# Fitting a nanobody to the strand surface of a Legionellales UPF0125 protein

An exposed β-strand surface poses a mixed chemical problem. Its nonpolar side chains favor burial, but any charged group or backbone amide covered along with them gives up water and needs a new partner. The target here was the UPF0125 protein DEO98_04195 from Legionellales, possibly a single domain of it, and the binder was a 119-residue nanobody. All structures and binding effects were computed rather than measured.

Target sequence: MHFVCALRNSMVKIEIAYVAQNQAYFYQILELPVNTTVEQALELSDIYCNFPETKTLTVGIFAKAVSRTQLLVTGDRIELYRPLTLNPKDRRKLLSKSSKKA

Starting nanobody: EVQLVESGGGLVQPGGSLRLSCAASGRTFRIYAVGWFRQAPGQEREFVALISSFRDRTDYSDSAKGRFTISRDNAKNTVYLQMNSLKPEDTGVYFCAALTRGTGYFAYWGQGTQVTVSS

Backbone model:
């Protein structure tokens, strides 16, 4: 039935994953309408309620930072990246590399 | 309606290895992901590893990466955690847990198996 195929093509299926500082783990699979953005998916998920610190974290898909306005496709895994919690020496080194690229 | 039983824990020396098993029974077709978590006395339970039926993806905590491997045998409805290069800080009760229905939390938990890494 073409009708069933069209309905399935109107949705995307994605994952959200996050490891909190206290090592709690958030994992959720969502099925959402096409044209849903990363931010919209996070708002519709349980993540902001359970881990409000994630509202300002860098987000990525496939280990690459992405805009929260990026549209999702089926198979996308949204990841939330905590700032690095390194000793001052390692943090300084990492921040230096970031500054060069900015 | 999903039951999980862990096994394979024990006492091991630092640098040693253990293989944990998580056997699932009941309505196992509902399981979308199985995770391993651990809890040391006085600490919150922490994530160790996950294996998902969604594109067969795995995920690891920072402490597990490079040392632990999660795998699944669908014929036996069993998930394994191979733990190598064990350290005293890996000591704790290890739980497997199952995610069903695509929510952000694991509804089914095993009773746990003790892992002790003595220095």

Residues are numbered sequentially along each chain, without an antibody numbering scheme. Each round made one substitution in the template, meaning the best design up to that point, and was compared with it.

## Round 1: L50T

The first substitution replaced L50 in the binder's CDR2 with the smaller, more polar threonine. The starting design could not be placed reliably on the target, so the leucine had no assignable partners. Engineered into this template, L50T was predicted to loosen binding, and it was discarded. The variant could not be placed either, leaving no contacts to explain the decline.

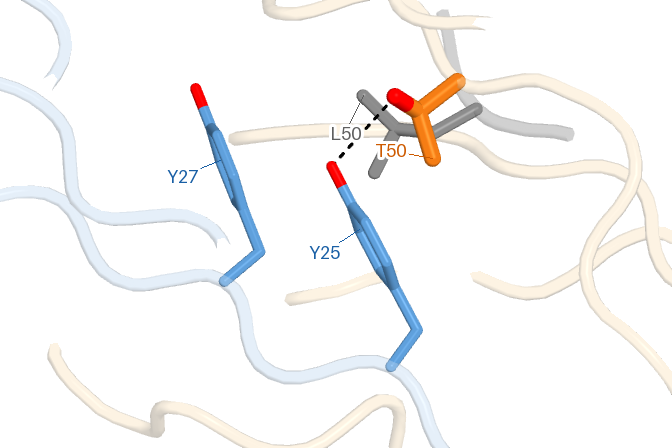
L50T is shown near target Y25 and Y27, with the old side chain in gray, the new one in orange and target residues in blue, as in all close-ups. In every panel, a dashed line is a polar contact in that particular model; the text follows the consensus of the predictions, so the two can differ.

## Round 2: L99N

L99 in CDR3, likewise without known partners, was changed to asparagine. With this variant, binding was expected to increase, and it became the template. N99 formed a hydrogen bond to the backbone of target Y27. An amide side chain can pair with an exposed strand backbone as leucine cannot, which probably helped to settle the nanobody in a defined position.

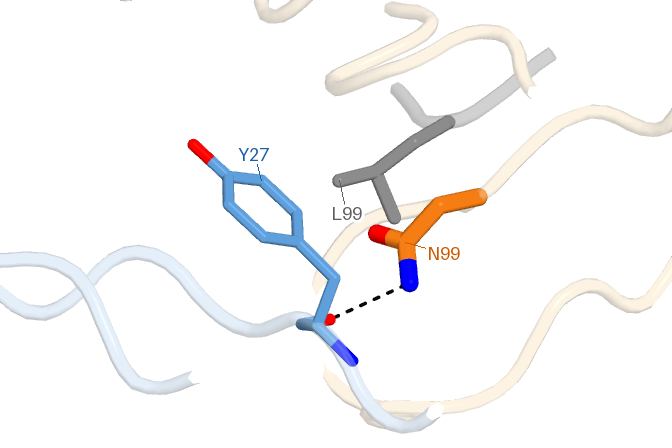
L99N is shown with target Y27.

## Round 3: R101N

R101 in CDR3, which made no persistent contact with the target, was replaced by asparagine. The substitution left the predicted interaction essentially unchanged and was not kept. N101 found no lasting partner either, although the backbone of binder G102 gained a hydrogen bond to target Q28. In this template, neither side chain seemed to contribute much.

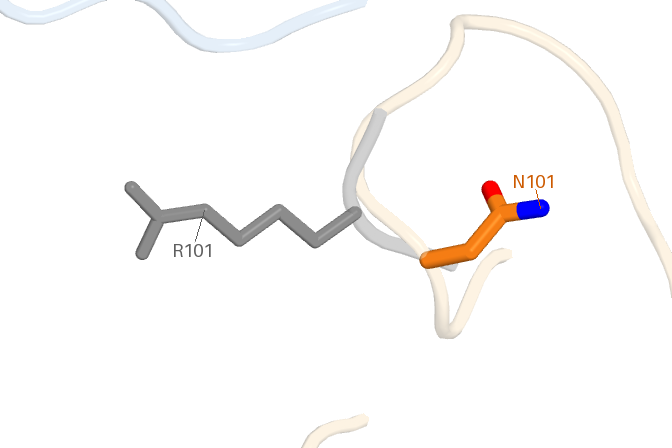
R101N is shown with no target residue close enough to be drawn.

## Round 4: Y105R

Y105 in CDR3 rested against target N50 and was exchanged for arginine. The variant's modelled engagement with the target intensified, so Y105R was carried forward. R105 only grazed N50, while the G102 backbone gained a hydrogen bond to target Q28. A flexible, polar side chain may have suited this spot better than a ring, but the contacts did not establish why: the same Q28 bond had appeared in round 3 without benefit.

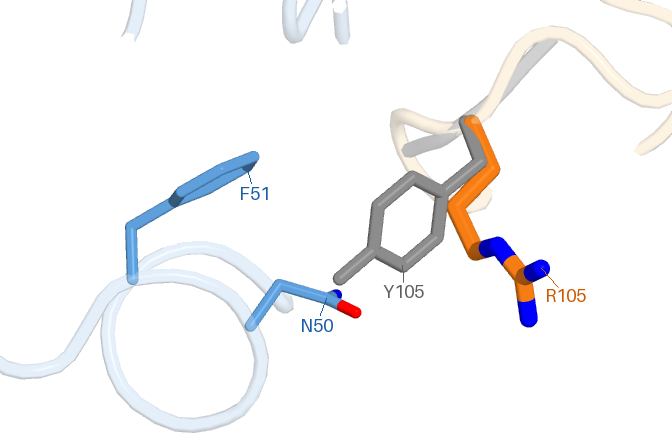
Y105R is shown with target N50 and F51.

## Round 5: R57K

R57 in CDR2 formed a salt bridge with target E15, lay against target G75 and hydrogen-bonded to its backbone. It was changed to lysine. Predicted binding deteriorated sharply, and the template was retained. The variant had no dependable binding position. Lysine preserves the charge but lacks the flat guanidinium group, which can donate hydrogen bonds in several directions, so charge alone appeared insufficient.

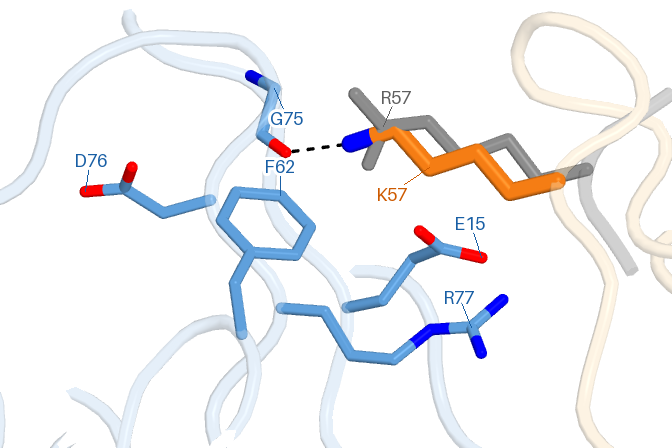
R57K is shown with target E15, F62, G75, D76 and R77.

## Round 6: R57T

The same arginine, spanning target E15 and G75, was next replaced by threonine. For this mutant, computed binding was greatly diminished, and it was set aside. Again no reliable complex emerged. Short and uncharged, threonine could presumably neither pair with the glutamate nor reach the glycine backbone.

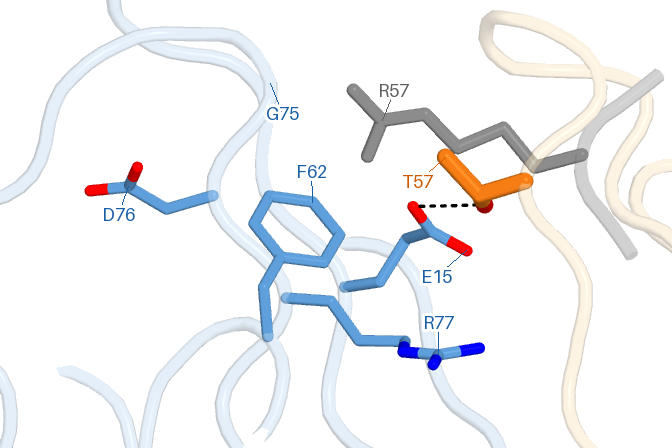
R57T is shown with target E15, F62, G75, D76 and R77.

## Round 7: F54G

F54 in CDR2 lay across target K13, E15 and G75, and substitution with glycine removed its side chain. Introduced into the template, F54G was predicted to loosen binding severely and was rejected. The variant's position on the target was uncertain. Lysine and glutamate have nonpolar stems on which a ring can rest, and losing that cover, perhaps together with greater loop flexibility, was the likely cost.

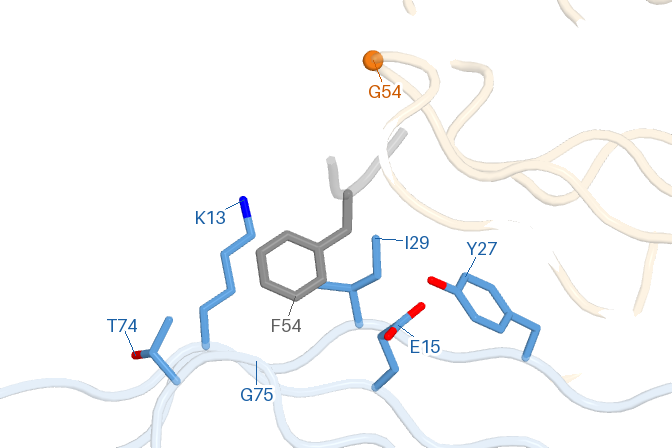
F54G is laid onto the earlier design's pose, with target K13, E15, Y27, I29, T74 and G75.

## Round 8: Y32V

Y32 in CDR1, which contacted target I29, was changed to valine. Once this substitution was made, binding was expected to increase, and it joined the template. V32 kept the I29 contact. In the binder's CDR3, T103 and the G104 backbone gained hydrogen bonds to target D46, while G102 lost its bond to Q28. A compact aliphatic group apparently sufficed against the isoleucine and may have left CDR3 more room to settle.

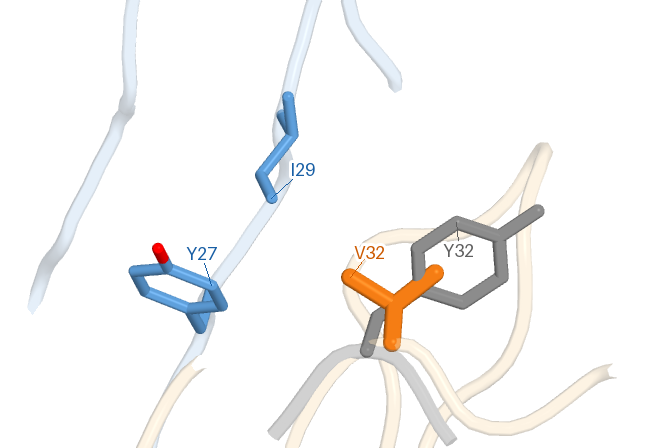
Y32V is shown with target Y27 and I29.

## Round 9: D59L

D59 in CDR2 hydrogen-bonded to target Y25 and formed a salt bridge with target R77. It was replaced by leucine, a nonpolar residue of similar shape. The substitution markedly weakened the predicted interaction and was dropped. No trustworthy arrangement of the complex remained. Leucine can satisfy neither a tyrosine hydroxyl nor an arginine, which suggested that this position needed a polar acceptor.

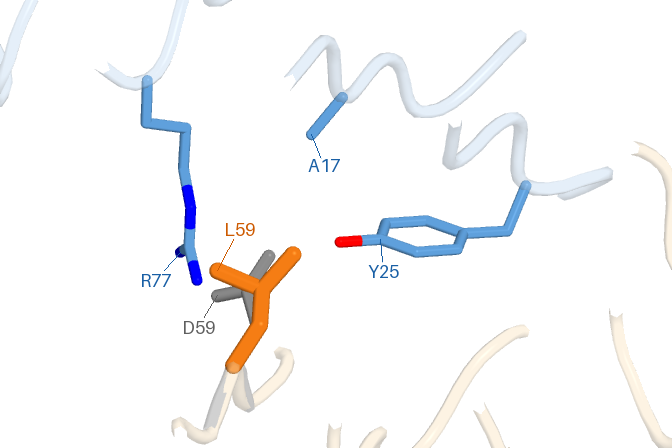
D59L is laid onto the earlier design's pose, with target A17, Y25 and R77.

## Round 10: R57K

Lysine was tried again at position 57, now in the template containing Y32V. R57 still engaged target E15 and G75, and it lay near the like charge of target R77. The variant's modelled engagement faded substantially, and arginine stayed.

This time the complex could be inspected. K57 kept both the E15 salt bridge and the G75 backbone hydrogen bond, but packed against E15 instead of G75. Binder N99 gained contact with target Y27, and T103 lost its bond to D46. These modest shifts did not fully explain so large a loss, although all three substitutions at this position were consistent with a need for arginine's shape.

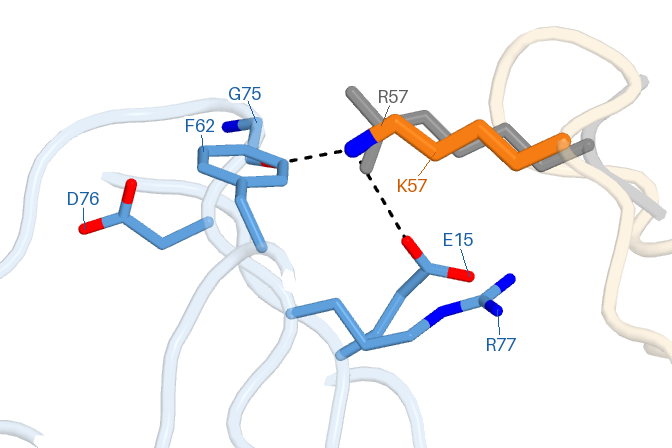
R57K is shown with target E15, F62, G75, D76 and R77.

## Round 11: G102L

G102 in CDR3, in marginal contact with target Q28 and D46, was changed to leucine. Predicted binding deteriorated relative to the template, which was kept. L102 merely brushed D46, binder T103 and G104 lost their hydrogen bonds to that residue, and binder F106 lost contact with target Y27. Glycine permits backbone angles unfavorable to leucine, so the substitution may have distorted the loop while adding little packing.

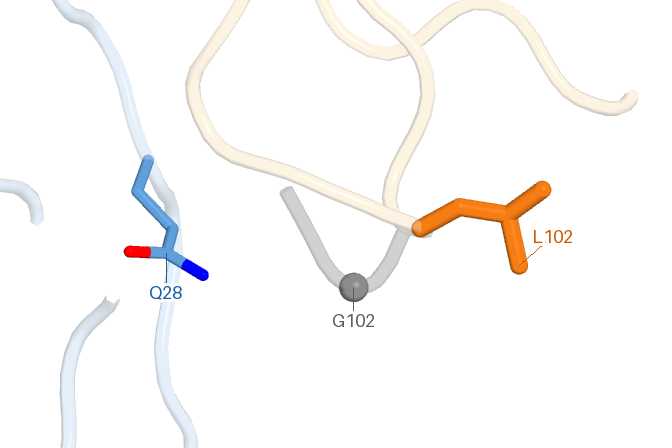
G102L is shown with target Q28.

## Round 12: R101N

R101 still had no consistent partner, and asparagine was tried again in a template that had acquired Y105R+Y32V since round 3. For this mutant, computed binding was enhanced, and R101N was adopted.

N101 now packed against target I29 and hydrogen-bonded to its backbone. Binder V32 gained contact with target Y27, D59 packed against Y25, and the backbone of framework residue F47 bonded to Q23. In exchange, F54 lost contact with I29, D59 lost its salt bridge to R77, and T103 lost its bond to D46. The intervening substitutions had probably positioned CDR3 so that a short amide could reach the strand, which would explain why the same change had earlier been neutral.

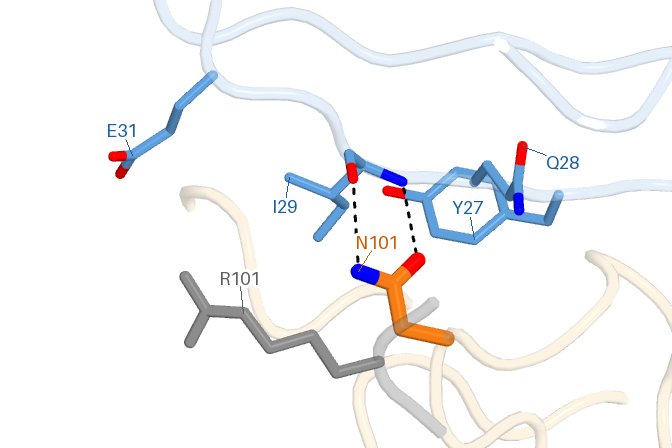
R101N is shown with target Y27, Q28, I29 and E31.

## Round 13: A33W

A33 in CDR1 sat against target Y27 and was enlarged to tryptophan. Placed in the template, A33W was predicted to loosen binding drastically and was not retained. The variant could no longer be positioned with confidence. A space that accommodated a methyl group against the tyrosine probably had no room for an indole.

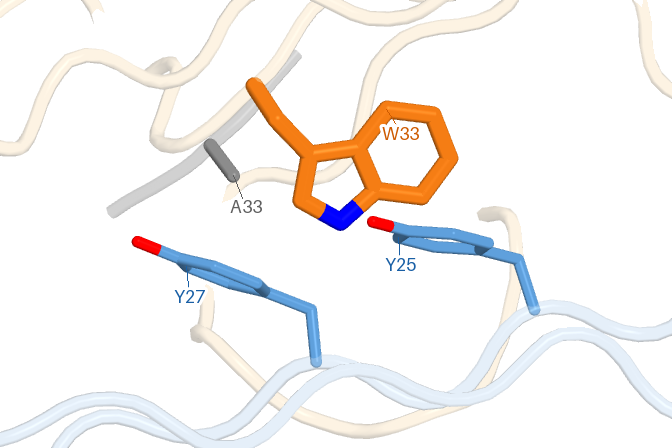
A33W is shown with target Y25 and Y27.

## Round 14: T58D

T58 in CDR2 hydrogen-bonded through its backbone to target R77 and was changed to aspartate. With this variant, binding was expected to decrease, so threonine stayed. D58 made only glancing contact with R77 and formed no salt bridge. Binder D59 lost its packing on target Y25, while F106 gained contact with Y27. Threonine favors an extended backbone, and replacing it may have disturbed the geometry that presented the hydrogen bond.

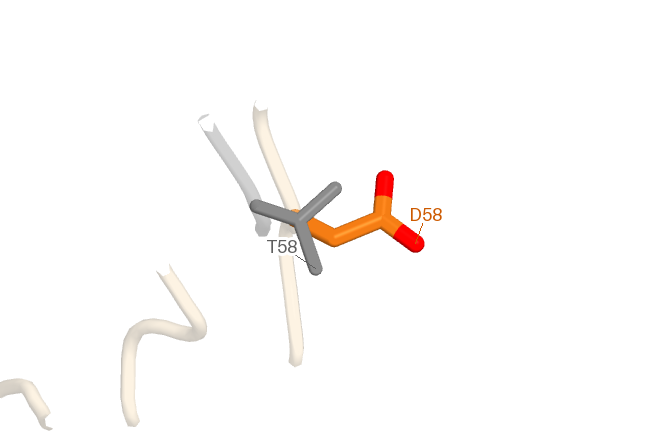
T58D is shown with no target residue close enough to be drawn.

## Round 15: S52H

S52 in CDR2 both touched and hydrogen-bonded to target Y27. It was replaced by histidine. The substitution greatly weakened the predicted interaction and was discarded. H52 still touched Y27, but without the hydrogen bond. Binder L50 lost its packing on Y27 and R57 its packing on G75, although D59 regained the salt bridge to R77. The larger ring likely wedged CDR2 out of its close fit.

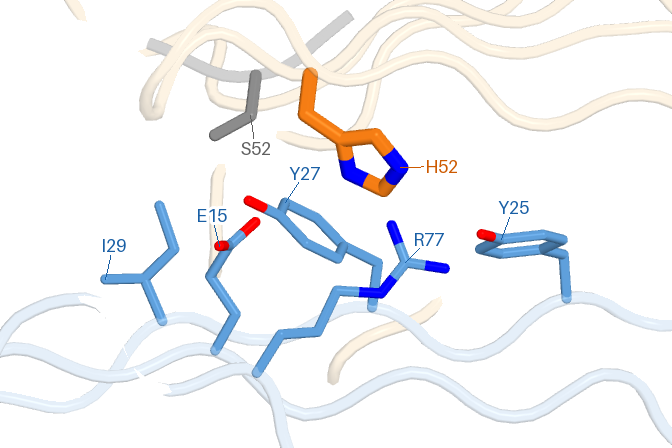
S52H is shown with target E15, Y25, Y27, I29 and R77.

## Round 16: T103S

T103 in CDR3, whose backbone hydrogen-bonded to target N50, was trimmed to serine. The variant's modelled engagement remained about level, and the template was left unchanged. S103 made the same backbone bond, suggesting that threonine's methyl group contributed little.

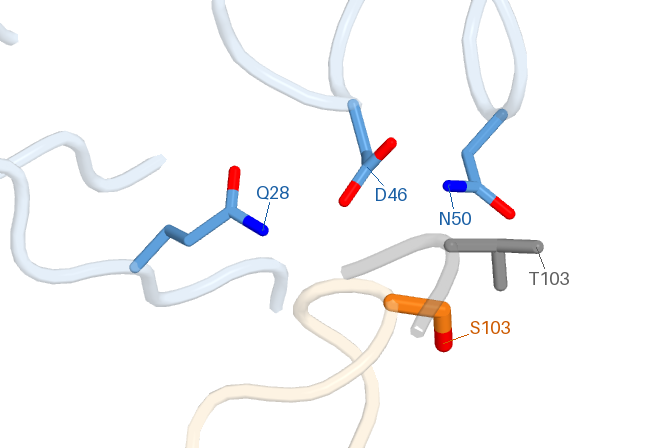
T103S is shown with target Q28, D46 and N50.

## The resulting design

The best design was the round 12 template, Y32V+L99N+R101N+Y105R. It was predicted to bind far better than the starting nanobody, with a confidently modelled interface.

Final nanobody: EVQLVESGGGLVQPGGSLRLSCAASGRTFRIVAVGWFRQAPGQEREFVALISSFRDRTDYSDSAKGRFTISRDNAKNTVYLQMNSLKPEDTGVYFCAANTNGTGRFAYWGQGTQVTVSS

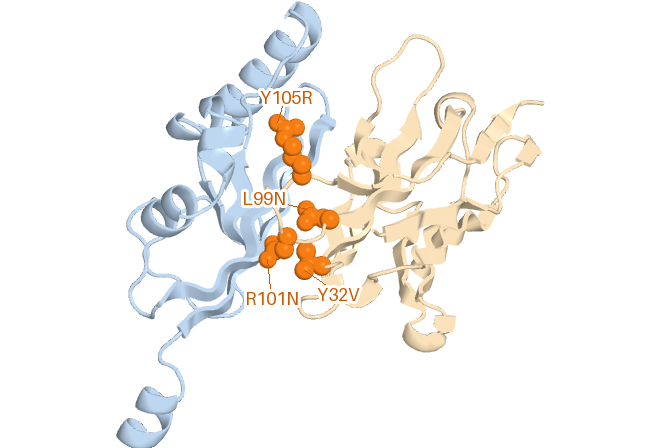
The whole final complex is shown with the target in pale blue, the binder in pale orange and side chains that differ from the start as orange spheres.

## What the target favors

The predictions favored a binder that covered the target strand bearing Y25, Y27 and I29 while pairing with its backbone. Compact side chains suited the space around Y27: valine at binder position 32, alanine at 33 and a hydrogen-bonding serine at 52. Binder L50 contacted both tyrosines, and F37, F47 and F106 added aromatic cover over Y25, though these three were never varied. Asparagines at 99 and 101 bonded to the backbone of Y27 and I29, the latter only after other substitutions were in place.

At the neighboring patch around target E15 and G75, the predictions favored the ring of F54 and specifically arginine at 57. T58 offered its backbone to target R77, and D59 supplied an acceptor for Y25; its salt bridge to R77 appeared dispensable. In CDR3, glycine was preferred at 102, either threonine or serine served at 103, and arginine was preferred to tyrosine at 105, where it ultimately hydrogen-bonded to target N50.

The largest predicted losses came from adding bulk at 33 or 52, removing the ring at 54, making 59 nonpolar or replacing R57, even with lysine. Threonine at 50, aspartate at 58 and leucine at 102 were also disfavored.